The target was the endoribonuclease YbeY from Shouchella clausii.

Target sequence: MIDVELNDEGQFLSSEQLQLVKDVLNHAAQEVSLSQQSEVSVTFTTEEDIHELNREHRGIDRPTDVLSFALNDETSDFDPTFHEELGLPNLLGDIVISVPHVERQAADYGHSFERELAFLVVHGFLHLLGYDHMNEEEEKQMFTKQEEILQSYGLGRSES

Starting nanobody sequence: EVQLVESGGGLVQPGGSLTLSCAASGSTLSILVMAWYRQAPGKKRELVAGIIDNGNTRYADSVKGRFTISRDNAKNSVYLQMNSLRAEDTAVYYCAVLLRSRLSLYHWGQGTLVTVSS

Modelled complex:
Amino acid sequence: MIDVELNDEGQFLSSEQLQLVKDVLNHAAQEVSLSQQSEVSVTFTTEEDIHELNREHRGIDRPTDVLSFALNDETSDFDPTFHEELGLPNLLGDIVISVPHVERQAADYGHSFERELAFLVVHGFLHLLGYDHMNEEEEKQMFTKQEEILQSYGLGRSES
Amino acid sequence: EVQLVESGGGLVQPGGSLTLSCAASGSTLSILVMAWYRQAPGKKRELVAGIIDNGNTRYADSVKGRFTISRDNAKNSVYLQMNSLRAEDTAVYYCAVLLRSRLSLYHWGQGTLVTVSS
């Protein structure tokens, strides 16, 4: 069970869609056996705002659909129990979602908005856990895991 | 943006003492974790000590009993009192902070050199 903080200041999502995000992330946490007390935040924003974040924090001057900000990788490499021994929860980091990208991609791929939302949220979550797609094999493994999580939740591709 | 200003490094003889300071500045800050790390030549960066806003602390085994971390929440400052210094304590010491902000990123200082040599 993980603690999901949702930030939707622009009121992009309904209460049902916000609950879906919490539910799918808790499902994903169970699927990857994340048994410790963990905390993640998800922010829903505009294309302009995520563009600025991508430029400022990644040096990439273009918008994107999702960004993940894992807690500083260097500290986890140096002392993986540091936060736990200080009495803190396992702080996974932050996921930022561009809602306009969710809308366009859902339409382009023939998915429901909810399926695309869940897909991007799970994608960001796996990145926080250290999954990577720097090569073709890692990319395939990550997307296979994402689809497995969505199917077991009930949002598999056959639902489009 | 958070800026970290470190001070207190320098040259000291074995058995001596130094106090390192780090002040965090920026807009109104809520700092969850403040920590000191060090990196000796040819070695990996390692934790020295950490402290959270409620006062809980953690020390590396190599410095327990010799070093004391403390913080002043009103000044957004962290201190490292280093006593009984040894040659193996020679390193660049880095201040690091984690904010309660939604971007859960550690912010790092540029480091201050501590040299323990006779």

All structures and binding outcomes described here were computed by a prediction model rather than measured.

## Round 1: N56F/L98D

N56F/L98D was predicted to leave the nanobody binding far less tightly than the starting design, which remained the running best. In CDR2, Asn56 had hydrogen-bonded to the backbone of target Leu86, while Leu98 in CDR3 had rested against target Leu71. The variant could not be placed reliably on the target. Losing a hydrogen bond and putting a charge beside a leucine could both be costly, but their effects could not be separated.

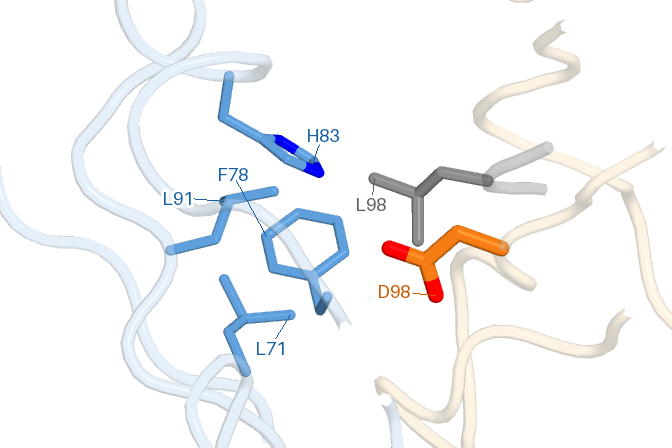
L98D near target Leu71, Phe78, His83 and Leu91, with the old side chain gray, the new one orange and target residues blue. Only one of the repeated predictions is pictured each time, with dashes for its possible hydrogen bonds; the text counts only contacts that most of the models share.

## Round 2: I52S/Y106D

Compared with the running best, the binder carrying I52S/Y106D showed a loss of predicted affinity and was set aside. Ile52 in CDR2 had touched target Leu86 and Leu88. Tyr106 in CDR3 had lain against target Thr75 and His83, hydrogen-bonding to the histidine. No dependable pose emerged, though both replacements were smaller and more polar, so lost nonpolar contact was a plausible cause.

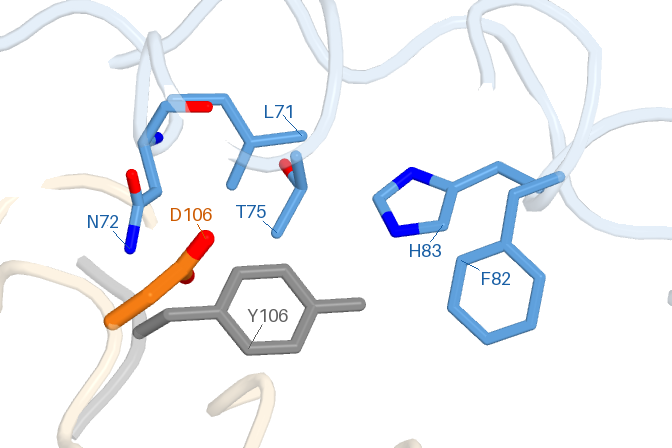
Y106D, overlaid on the earlier pose, near target Leu71, Thr75 and His83.

## Round 3: I52L

The model indicated that I52L left the interface about as strong as before. Leucine reached the same target residues, Leu86 and Leu88, suggesting that this greasy patch accepted either branching pattern. Elsewhere, binder Val33 gained contact with target Leu86, and binder Leu103 lost its backbone hydrogen bond to target Asp94. The running best kept Ile52.

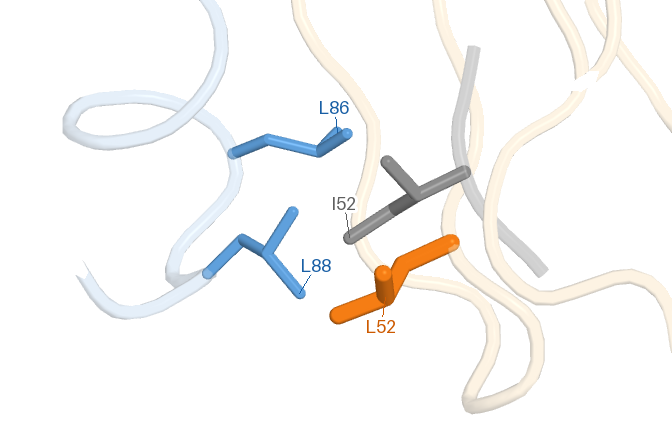
I52L beside target Leu86 and Leu88.

## Round 4: I52W

The I52W variant was predicted to associate with the target far less readily than the running best, and it was dropped. Tryptophan is hydrophobic too, but its rigid double ring needs much more room than isoleucine or leucine. The space beside target Leu86 and Leu88 may have been too small, although there was no trustworthy pose to confirm this.

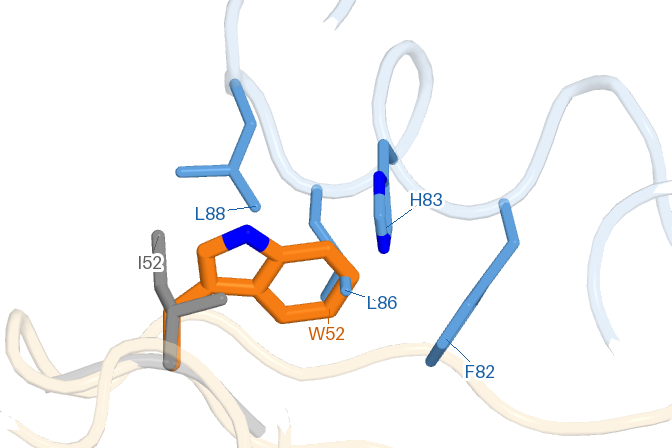
I52W, overlaid on the earlier pose, near target Phe82, His83, Leu86 and Leu88.

## Round 5: Y106Q

Y106Q was expected to leave the nanobody binding far less tightly, so Tyr106 stayed. Glutamine can form hydrogen bonds, but it lacks the flat ring that tyrosine had set against target Thr75 and His83. The variant's placement was uncertain, yet this single change suggested that a polar group alone could not replace tyrosine's shape and reach.

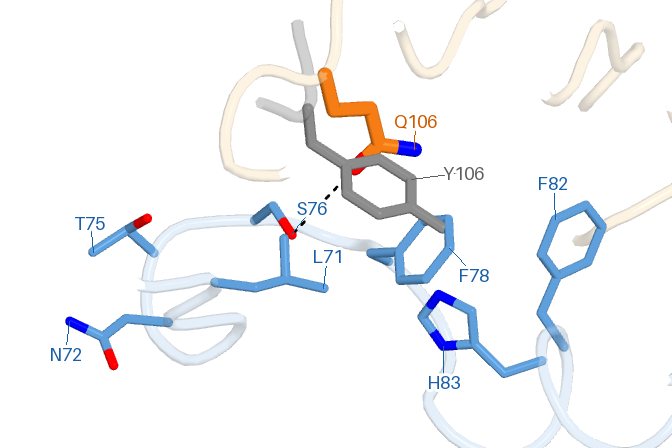
Y106Q among target Leu71, Thr75, Phe78 and His83.

## Round 6: L32Y/V33Y

Against the running best, L32Y/V33Y showed lower computed affinity and was not kept. These CDR1 neighbours had made nonpolar contacts, Leu32 with target Leu88 and Val33 with target Phe82. Two tyrosines may have crowded that surface, but the model settled on no clear arrangement, and neither mutation was tested alone.

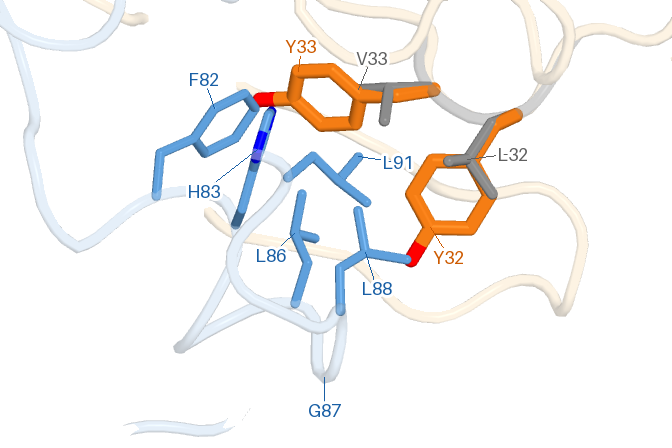
L32Y/V33Y, overlaid on the earlier pose, near target Phe82, Leu86, Leu88 and Leu91.

## Round 7: R102G

According to the model, R102G strengthened the interface, and the variant became the running best. Arg102 in CDR3 had only grazed target Ser41, Thr43 and Asp94, and glycine just brushed Asp94. Binder Leu103 also lost its backbone hydrogen bond to that aspartate, so the contacts did not explain the gain. Possibly, in this version of the loop, the long arginine did too little to repay the cost of accommodating it.

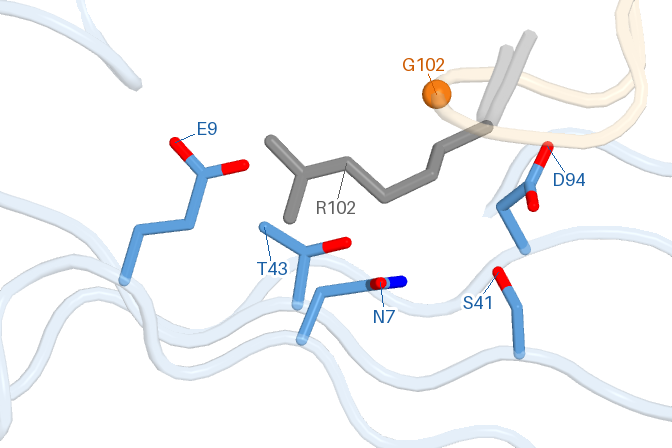
R102G near target Ser41, Thr43 and Asp94.

## Round 8: R58F/S104D

The R58F/S104D variant was predicted to associate far less readily than the running best and was discarded. Arg58 in CDR2 had formed salt bridges with target Asp79 and Glu85 while leaning on Phe82, Glu85 and Leu86. Ser104 in CDR3 had touched target Gly93 and hydrogen-bonded to Asp94 through both backbone and side chain. The pair removed a positive charge and added a negative one near acidic target residues. That may have hurt, but no reliable pose showed how.

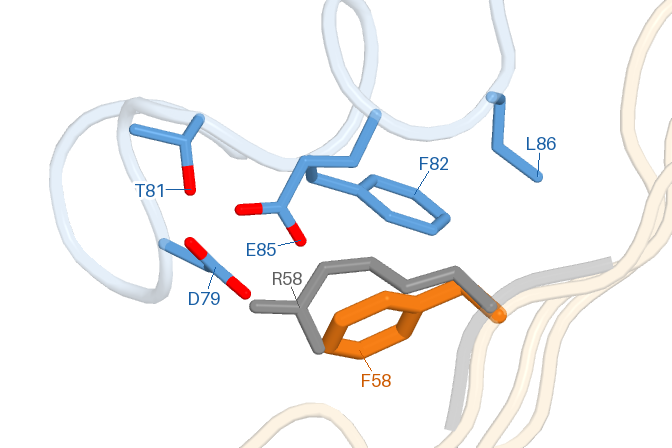
R58F, overlaid on the earlier pose, near target Asp79, Phe82, Glu85 and Leu86.

## Round 9: L105H/Y106E

In the prediction, L105H/Y106E left the nanobody binding less tightly, and the running best stood. The binder shifted on the target. Its CDR3 residue 105 traded target His57 and Phe69 for contact with Leu71 and a hydrogen bond to Asp94. Binder Glu106 left the tyrosine's site at target Leu71, Thr75 and His83 for Ser76, Asp77 and Phe78, making hydrogen bonds but approaching the like charge of Asp77.

Framework residues Tyr37 and Arg45 also lost their hold on target Phe78. New CDR1 contacts apparently did not compensate.

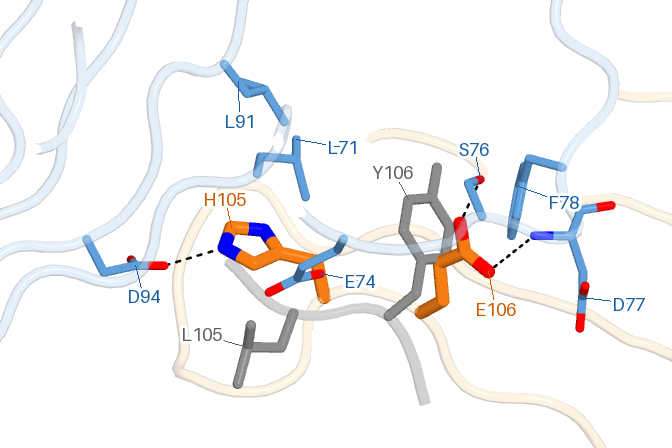
L105H/Y106E with target Leu71, Ser76, Asp77, Phe78 and Asp94.

## Round 10: G102R/L103Y

Compared with the running best, the binder carrying G102R/L103Y showed a gain in predicted affinity and took its place. Binder Leu103 had sat against target His57 and Phe69. Tyr103 instead lay along target strand residues Glu39, Val40, Ser41 and Gly93, plus nearby Leu91. It hydrogen-bonded to Glu39 and, through its backbone, to Asp94.

The restored Arg102 now formed a salt bridge with target Asp94, and binder Arg100 formed another with Glu39, although binder Leu98 and Tyr106 let go of target Leu71. This design differed from the lower-ranked start only by L103Y, which suggested that tyrosine seated the loop where its arginines could be useful. Gly102 was never tested alongside it.

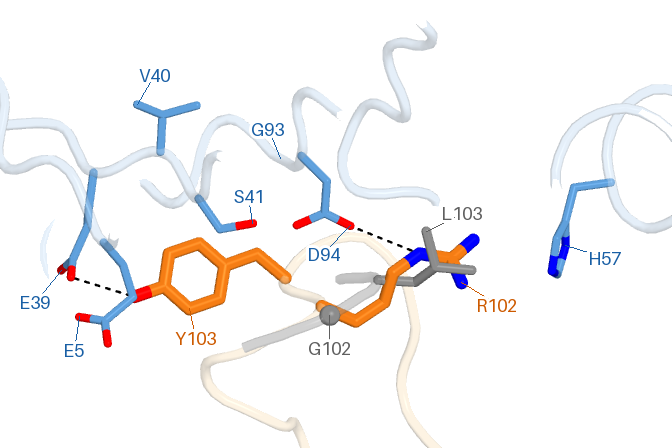
G102R/L103Y near target Glu39, Ser41, His57 and Asp94, with the old binder overlaid on the new pose.

## Round 11: S104R

The model indicated that S104R weakened the interface, so Ser104 was retained. Serine had touched target Phe69 and hydrogen-bonded to Asp94. Arginine kept the backbone bond and formed salt bridges with target Glu5, Glu39 and Asp94. However, binder Arg102 lost its bridge to Asp94, and binder Tyr103 lost its hydrogen bond to Glu39. The new arginine seemed to compete with its neighbours for partners.

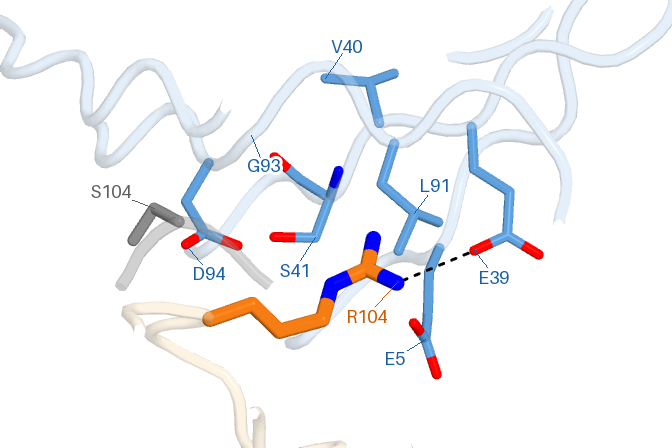
S104R near target Glu5, Glu39 and Asp94, with the old binder overlaid on the new pose.

## Round 12: L32I

The L32I variant was computed to associate less readily than the running best and went no further. Binder Leu32 had reached target Leu88 and Leu91, whereas isoleucine, which branches closer to the backbone, reached only Leu88. In CDR3, Tyr103 gained contacts with target His57 and Phe69, but Arg102 parted from target Asp94. A small change of shape in CDR1 may thus have altered how another loop sat.

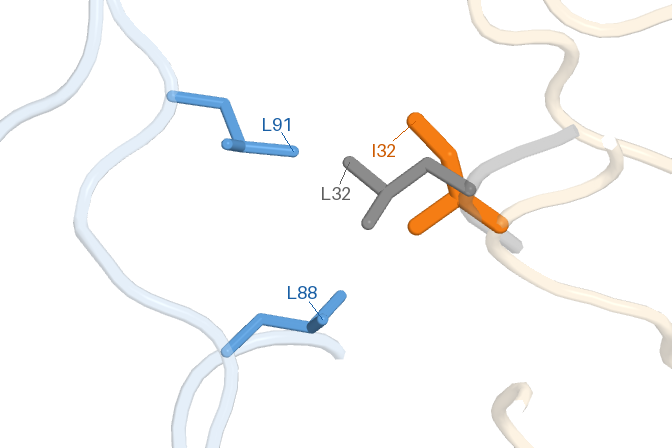
L32I beside target Leu88 and Leu91.

## Round 13: R58A/Y106D

R58A/Y106D was predicted to leave the nanobody binding far less tightly, and the pair was rejected. Binder Ala58 still touched target Phe82, Glu85 and Leu86, without the arginine's salt bridges. Binder Asp106 found no stable partner, giving up target Thr75 and His83. The pose also moved, taking binder Val33 and Ala35 off target Phe82. This round alone could not divide the loss between the two mutations.

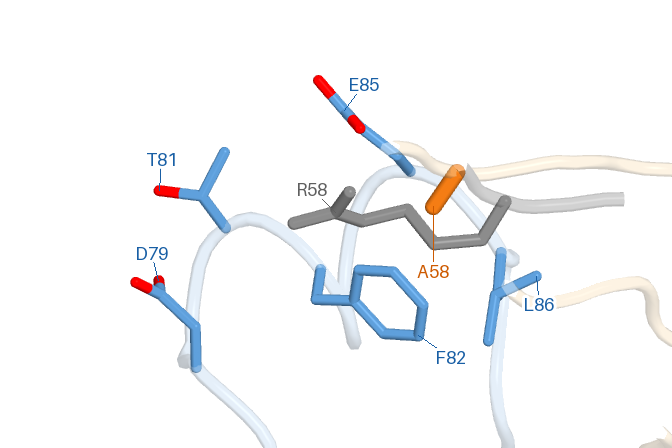
R58A in the double variant, near target Asp79, Phe82, Glu85 and Leu86.

## Round 14: S104K

Relative to the running best, S104K showed a loss of modelled affinity and was not carried forward. Lysine kept the backbone hydrogen bond to target Asp94 and replaced serine's side-chain bond with a salt bridge, while binder Arg102 lost its own. As with S104R, a long positive side chain appeared to displace an existing interaction.

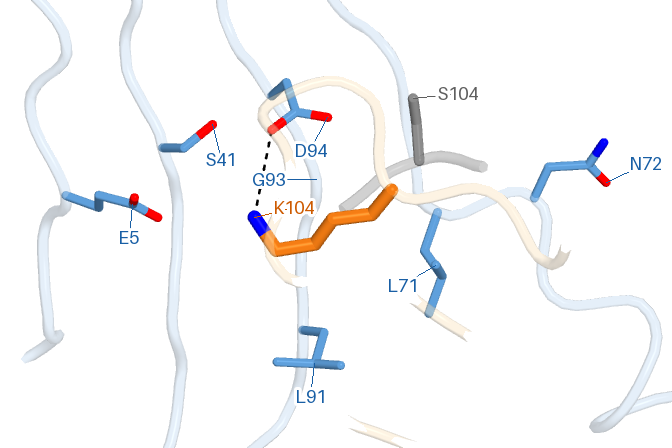
S104K near target Glu5, Ser41, Gly93 and Asp94.

## Round 15: R58A

According to the model, R58A strengthened the interface, making this variant the running best. Alanine gave up the salt bridges to target Asp79 and Glu85 but stayed against Phe82, Glu85 and Leu86. Binder Arg102 gained contact with target Phe69, while binder Tyr106 lost its packing against His83 but kept the hydrogen bond.

Salt bridges often barely repay the cost of stripping water from their charges, so a small nonpolar group may have suited this helix better. The result also pointed to Y106D as the damaging change in round 13.

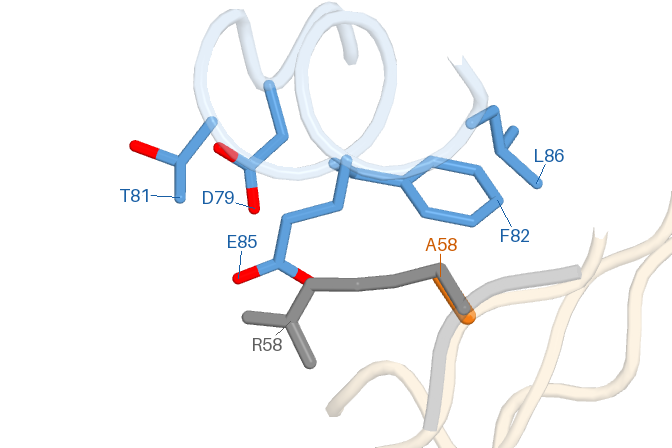
R58A near target Asp79, Phe82, Glu85 and Leu86.

## The overall best

The round 15 design, carrying R58A/L103Y relative to the start, ranked highest. Its predicted binding was far better than that of the starting nanobody, with moderate confidence in the modelled interface.

Final sequence: EVQLVESGGGLVQPGGSLTLSCAASGSTLSILVMAWYRQAPGKKRELVAGIIDNGNTAYADSVKGRFTISRDNAKNSVYLQMNSLRAEDTAVYYCAVLLRSRYSLYHWGQGTLVTVSS

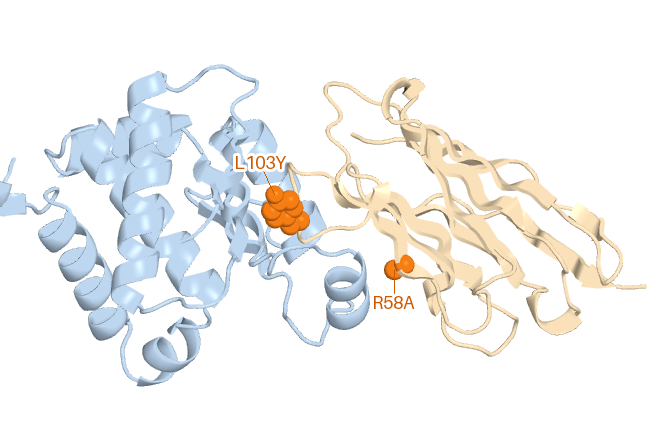
The final complex, with the target pale blue, the binder pale orange and the side chains that differ from the start as orange spheres.

## What this target wants

Around target Phe82, Leu86 and Leu88, the predictions favored small or medium nonpolar side chains: binder Leu32, Val33, Ala35, Leu47, Ala58 and either isoleucine or leucine at 52. Binder Asn56 added a hydrogen bond to the target backbone, and Tyr106 added one to target His83.

Along the target's acidic strands, they favored a CDR3 with tyrosine at 103 for packing and hydrogen bonding, and a small serine at 104 to meet target Asp94. In that setting, binder Arg100 paired with target Glu5 and Glu39, Arg102 paired with target Asp94, and Leu105 rested on target His57.

The predictions argued against tryptophan at binder position 52, isoleucine at 32, and glutamine or an acid in place of Tyr106. They also disfavored arginine or lysine at 104, where new salt bridges came at the expense of one the binder already made.